Designing a minibinder against a DUF3291 protein

The target is a DUF3291 domain-containing protein from Nostocales.

Target sequence: MFFVSSTYIQLKSPLYIPLVMFYLLRTALQVERASGKLNIRYRYMDRKYWTLSLWQDEASMKAYRNQGVHRQVMPKLSKWSSEAGFVNWYQESAKLPDWQIVEKRMQETGRRQQFGHFAG

Starting binder sequence: DDEETEEDAIAEVAAIMADESPEEKLEFILGLIVMTELFKKIFKDGGEISQDEFIDAFKTIYKKKKSKFPFDDDDDDDEIAEELEEIYKEALQ

Here is the predicted structure of the unmutated complex.
């Protein structure tokens, strides 16, 4: 069994795109040290940045998430985003799922969080 | 209605740079310029990329652009940073 983790963020403005991508790079460099990482892909569509990752187990993904740059970046991402979504599951395949499967899982069992940045 | 969001995004870049040395400012701004170019090449119309390909593409483009801005010279770093900042603002348009 292999652990799948996927997230998206929807940005408040296109002006945050280079900032988000820069922090994606910083987290990617941290992942070189992550035990149990198998594969990671990024996608941008419909104003959402998606991360899709495959791990040997959930503990490996959580160890990565709870340390280093990833832990420090999350408050900034919530500040720049209007919405985020998260979905996780186990699968028998050692291959990343197709994006259509990921989107369906996000819709059916994902957790979504809206970030209230009020101008008024 | 997004004018305040745009001002907030610009202010965020400025806040990140406020306590950086001139060299750190140059590296940060150049990185943002490279990321803007990567977005236009890879992601603009619904693209995707693996993490390894993303890292390699960044390193390749960053190295090429850095060779055109030799800011390891210790004079005029602040002027170079201002120039790169304007390039970045134009790239966002």
């Amino acid at each position: 069994m292999f652990f799948v983790s996927s997230t998206y963020i929807q940005l408040k403005s296109p002006l945050y795109i280079p900032l988000v991508m820069f922090y994606l790079l910083r987290t990617a460099l941290q992942v070189e040290r992550a035990s149990g990482k198998l594969n990671i892909r990024y996608r941008y569509m419909d104003r959402k940045y998606w991360t899709l990752s495959l791990w040997q187990d959930e503990a490996s993904m959580k160890a990565y998430r709870n340390q280093g740059v990833h832990r420090q970046v999350m408050p900034k991402l919530s500040k720049w985003s209007s919405e985020a979504g998260f979905v996780n599951w186990y699968q028998e395949s050692a291959k990343l799922p197709d994006w259509q499967i990921v989107e369906k899982r996000m819709q059916e069992t994902g957790r979504r969080q809206q970030f209230g940045h009020f101008a008024g | 209605d997004d004018e305040e969001t745009e001002e907030d995004a610009i202010a965020e870049v400025a806040a990140i740079m406020a306590d950086e040395s001139p060299e750190e400012k140059l590296e940060f701004i150049l990185g943002l310029i490279v990321m803007t170019e990567l977005f236009k090449k890879i992601f603009k119309d619904g693209g995707e990329i693996s993490q390894d390909e993303f890292i390699d593409a960044f390193k390749t483009i960053y190295k090429k652009k850095k060779s055109k801005f030799p800011f390891d010279d210790d004079d005029d770093d602040d002027e170079i940073a201002e120039e790169l900042e304007e390039i970045y603002k134009e790239a966002l348009q």

All structures and effects on binding described here are computer predictions, not measurements.

1. Q: How does E4Q/T36I/Q51E/F58L compare with the starting binder, the first reference? A: It ranks lower. Binder E51 forms a salt bridge with target K37 but loses glutamine's packing against target A28 and Y42 and its hydrogen bond to Y42. Those losses may outweigh the charge pairing, though the other mutations could contribute.

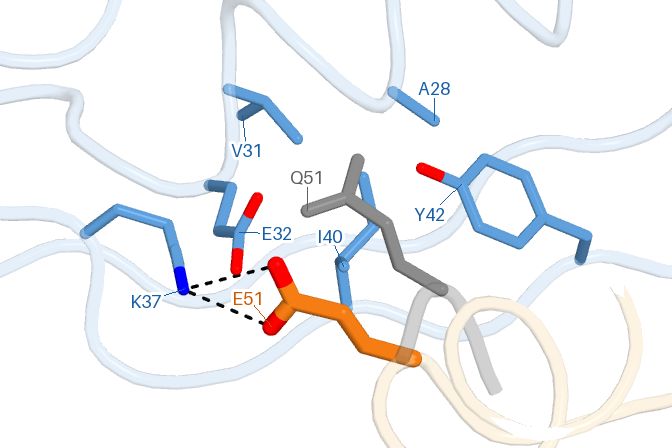
Q51E near target A28, K37, I40 and Y42, with the old side chain gray, the new one orange and target residues blue. In every panel, a dashed line is a polar contact in that particular model; the text follows the consensus of the predictions, so the two can differ.

2. Q: What does D8E/G47D/E48L do? A: The rank hardly moves, and the reference stays. The binder's short strand loses a backbone hydrogen bond to target Y44 and a salt bridge to target R41. Binder L48 lies against target R43 and W99 instead, and binder G46 gains a backbone hydrogen bond to R43, which may compensate.

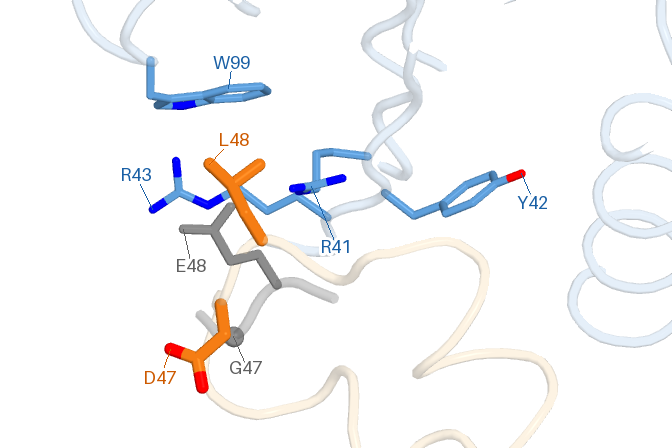
E48L and G47D beside target R41, Y42, R43 and W99.

3. Q: How does A9G/F54M fare? A: It ranks below the reference. Without a side chain, binder G9 loses alanine's contacts with target L15 and Y16, and glycine also tends to weaken helices. Binder M54 reaches target L24 but leaves M21. Either mutation could be responsible.

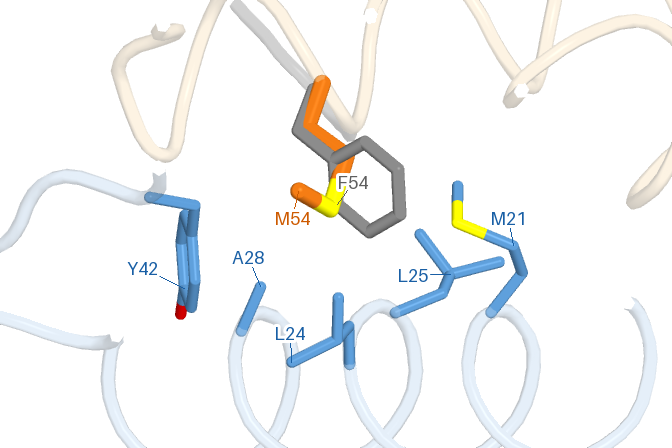
F54M among target M21, L24, L25, A28 and Y42.

4. Q: What comes of E12D/G31I/L32Q/I55T? A: It ranks level with the reference and is not kept. Binder D12 retains the salt bridge to target K79. Binder Q32 gives up target L19 and F22, but binder I31 now covers F22, and binder T55 hydrogen-bonds to target E32. Gains and losses appear to cancel.

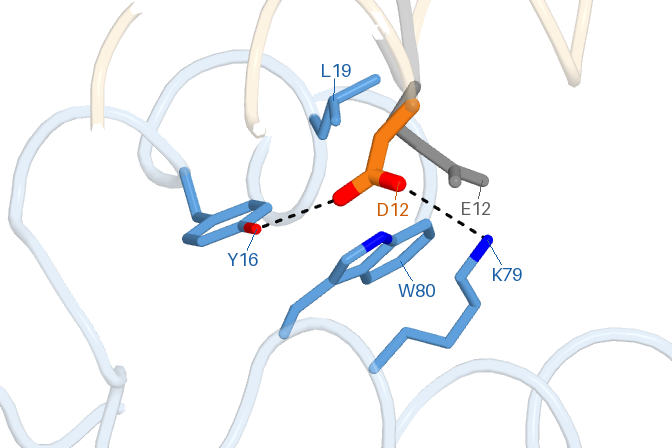
E12D with target Y16, L19, K79 and W80.

5. Q: And T5I/I49L? A: This pair ranks lower. Binder I5 only grazes target K12 and S13, where threonine rested against them. Binder L49 keeps its backbone hydrogen bond to target Y42 but loses the packing, and binder G47 loses its bond to target Y44. Isoleucine's branched shape, well suited to strands, may matter at position 49.

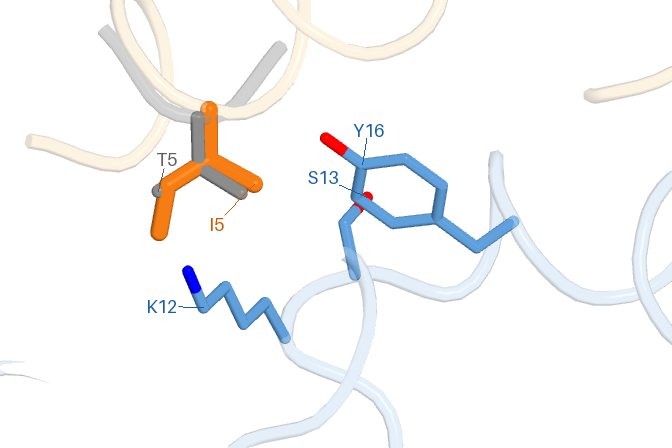
T5I near target K12, S13 and Y16.

6. Q: What happens with M35W/F39L? A: The design ranks far lower. In the reference, binder M35 sits among target P18, M21, F22 and L25, while binder F39 covers target I17, M21 and Y44. Tryptophan may be too bulky here, but the mutant has no reliable predicted binding arrangement, so its contacts cannot be read.

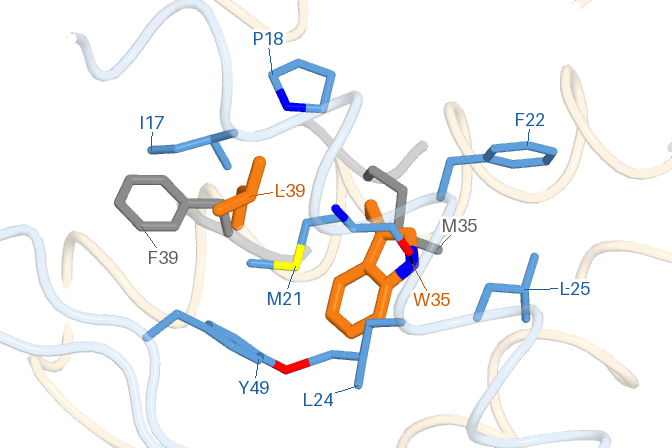
M35W and F39L with target I17, P18, M21, F22 and L25.

7. Q: Where does E6M/A9V/F39Q/A91V land? A: It ranks higher and becomes the reference. Binder Q39 still touches target I17 and adds a hydrogen bond to target Y49, which phenylalanine's ring cannot make. Binder V91 reaches target P18, while binder V9 stays on target L15 and Y16. The new bond and added nonpolar contact may both help.

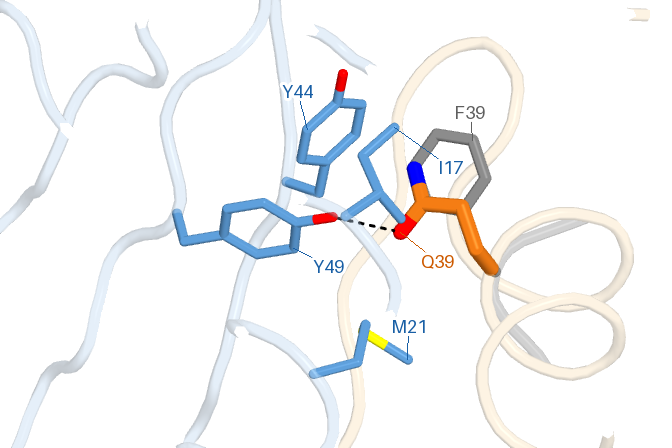
F39Q among target I17, M21, Y44 and Y49.

8. Q: What is the effect of Q51L/Y88L? A: The rank rises, and both mutations carry forward. Binder L51 trades glutamine's side-chain hydrogen bonds for packing against target A28, V31, E32, K37, I40 and Y42, keeping the backbone bond to I40. Filling this partly nonpolar pocket is a plausible cause, though it is not separated from binder L88, which keeps target P18 but loses L15.

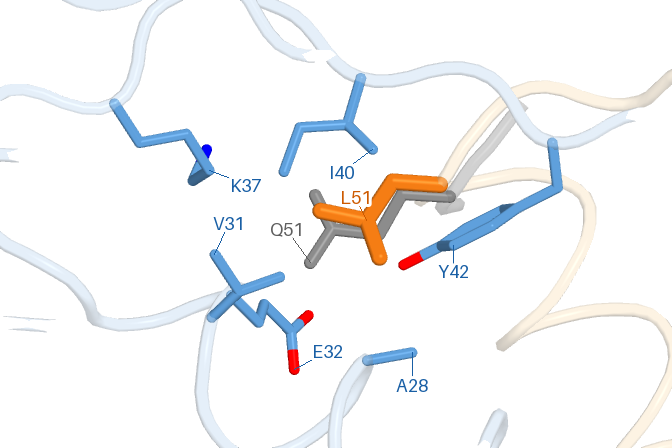
Q51L with target A28, V31, E32, K37, I40 and Y42.

9. Q: How does E12A/T36D/F54M/V91I rank? A: Lower than the reference. Binder A12 loses the salt bridge to target K79 and the contact with W80. Binder M54 drops target M21, L25 and A28, and binder I91 touches less than valine did. As in trial 3, methionine seems a poor substitute for the broad ring at position 54, although it never appears alone.

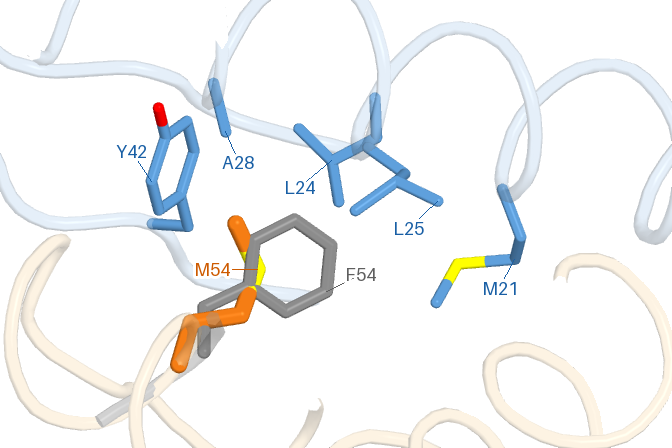
F54M beside target M21, L24, L25, A28 and Y42.

10. Q: What does T5V/V34A/M35L bring? A: A higher rank, making it the new reference. Binder V5 spreads from target L15 onto S13 and Y16, and nearby binder D8 gains a hydrogen bond to Y16 and a salt bridge to target K79. Binder L35 touches the same target M21, F22 and L25 as methionine, and binder A34 makes no lasting contact. The contacts point to the first helix, without excluding a better fit for leucine.

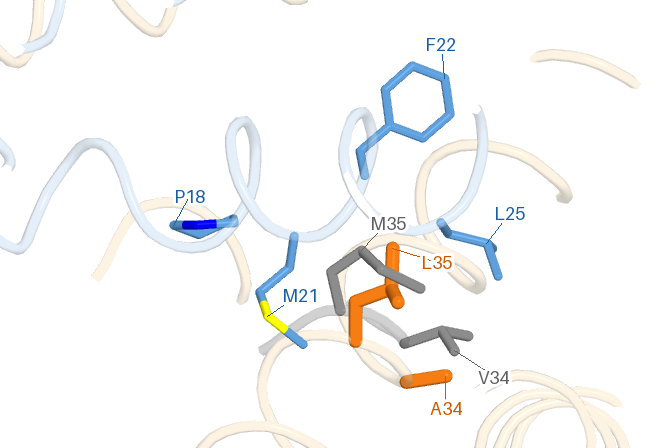
M35L and V34A near target P18, M21, F22 and L25.

11. Q: Does G31T/A57N/F71L change the ranking? A: Not appreciably, so the reference stands. Binder T31 gains contact with target F22, while binder F43 slips off target L24 and Y49, perhaps offsetting it. Binder positions 57 and 71 stay clear of the target.

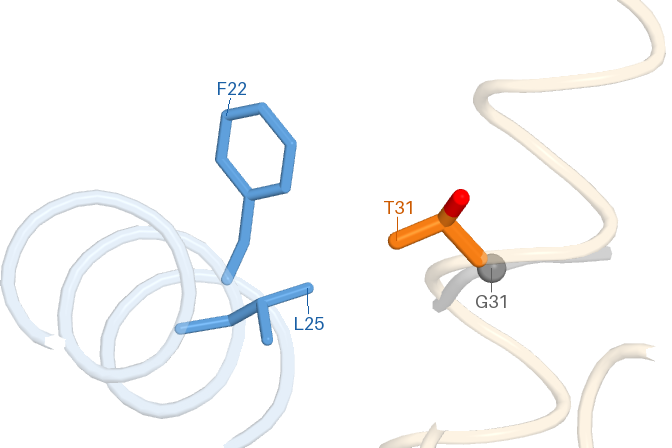
G31T beside target F22 and L25.

12. Q: What about L35F/G47S/L51I/D52S? A: The set ranks lower. Binder I51 loses target V31 and K37 and the backbone bond to I40, suggesting that shape matters beyond hydrophobicity. Binder F35 and S47 keep their predecessors' contacts. Removing binder D52's negative charge from beside target E32 does not rescue the combination.

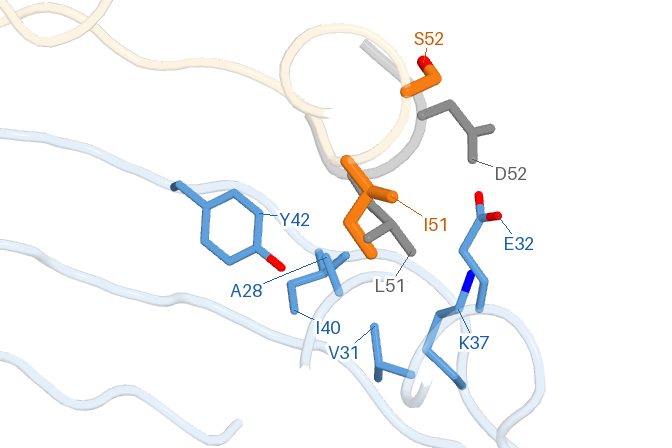
L51I and D52S with target A28, V31, E32, K37, I40 and Y42.

13. Q: How does E12D/L35A/D45E/I49K turn out? A: It ranks far below the reference. The small binder A35 no longer reaches target F22 or L25, and binder K49 loses both packing and backbone bonding to target Y42, bonding to Y44 instead. Binder D12 switches its salt bridge from target K76 to K79. Since E12D appeared without a net penalty in trial 4, positions 35 and 49 are likelier causes.

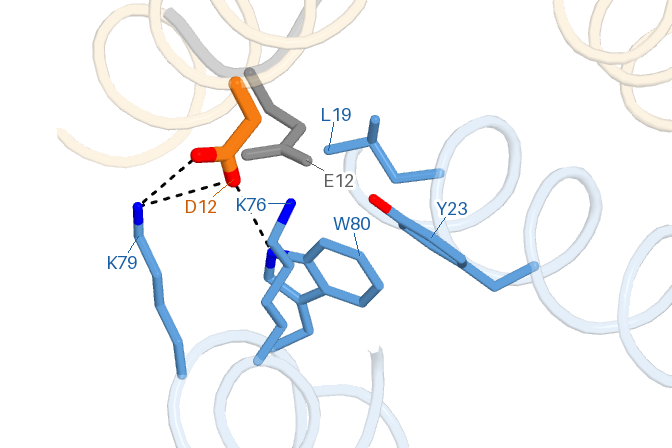
E12D among target L19, Y23, K76, K79 and W80.

14. Q: What follows from V9Y/K44R/E48D? A: A lower rank. Binder Y9 shifts from target Y16 toward P18, and binder D2 and M6 lose target L15, so the large ring may displace the first helix. Binder D48 preserves the salt bridge to target R41 and hydrogen bond to W99, making it a less obvious cause.

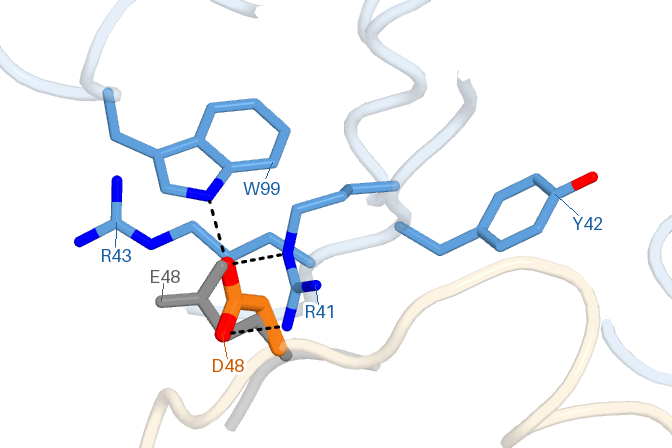
E48D beside target R41, Y42, R43 and W99.

15. Q: Where does D8W/L35D/V91I place? A: It ranks much lower. No trustworthy complex is predicted, so only the old contacts offer clues. Tryptophan removes the binder D8 carboxylate that bonded to target Y16 and K79. Aspartate at binder position 35 would put a charge against nonpolar target M21, F22 and L25, which is probably costly.

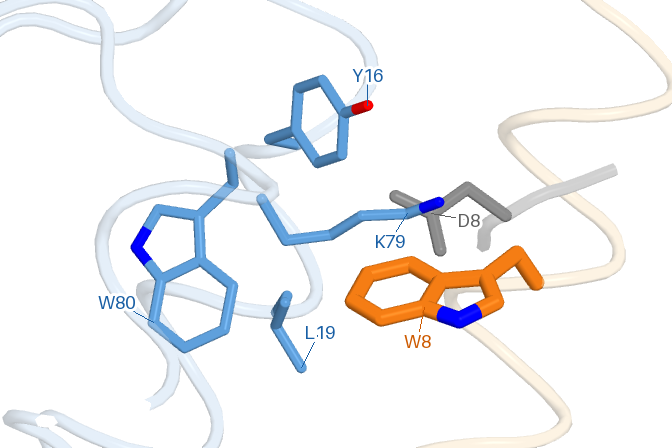
D8W near target Y16, L19, K79 and W80.

16. Q: What does Q39Y/D45G/L51N do? A: It ranks about even, leaving the reference in place. Binder Y39 keeps glutamine's packing partners but loses the hydrogen bond to target Y49. Binder N51 packs less widely than leucine, yet hydrogen-bonds to target E32, Y42 and the A28 backbone, and retains the backbone bond to I40. Well-placed polar bonds can apparently stand in for packing here.

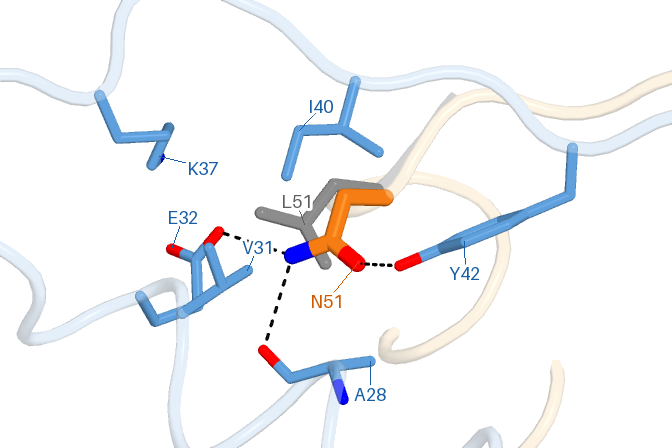
L51N with target A28, V31, E32, K37, I40 and Y42.

17. Q: And D19G/E83A? A: The rank is essentially unchanged, and neither mutation is kept. Binder positions 19, in a loop, and 83, in the fourth helix, make no lasting target contact before or after, which fits the result.

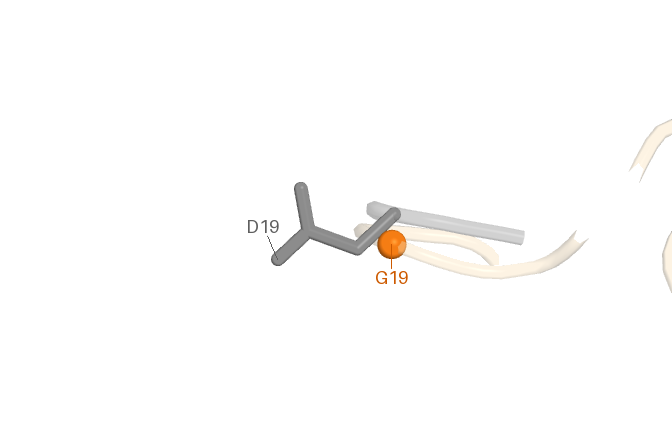
D19G, with no target residue close enough to be drawn.

The best design is the reference from trial 10, which carries T5V/E6M/A9V/V34A/M35L/F39Q/Q51L/Y88L/A91V. It ranks far higher than the start, and its interface is predicted with confidence.

Final binder sequence: DDEEVMEDVIAEVAAIMADESPEEKLEFILGLIALTELQKKIFKDGGEISLDEFIDAFKTIYKKKKSKFPFDDDDDDDEIAEELEEILKEVLQ

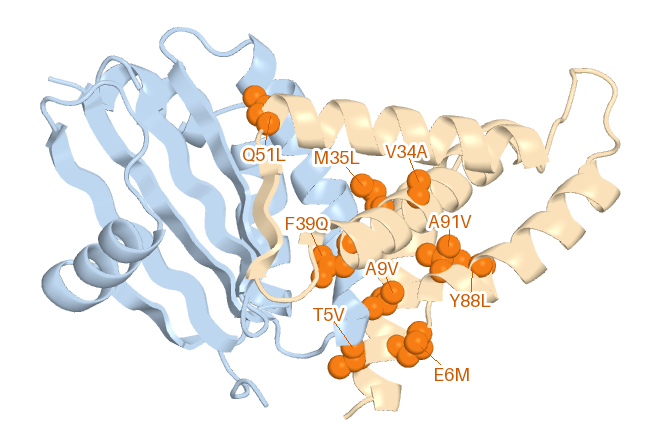
The whole final complex, with the target pale blue, the binder pale orange and side chains that differ from the start as orange spheres.

What does this target want from a binder? With the caution that no mutation was tested alone, the predictions favor nonpolar coverage of target M21, F22, L24 and L25, centered on binder L35 and F54 and flanked by F43 and F58. Position 35 suits leucine or methionine, while designs with aromatic, tiny or charged residues there rank lower.

They also favor backbone pairing with target Y42 and Y44, with isoleucine at binder position 49. Binder position 51 suits leucine, or asparagine with its hydrogen bonds, either keeping the backbone bond to target I40. Position 39 accepts glutamine or tyrosine beside target Y49. On the binder's first helix, valines at 5 and 9 cover target L15, Y16 and L19, while acidic residues at 8 and 12 meet target K79 and K76.

Beyond position 35, the predictions argue against glycine or tyrosine at binder position 9, leucine or lysine at 49, glutamate or isoleucine at 51, and methionine at 54.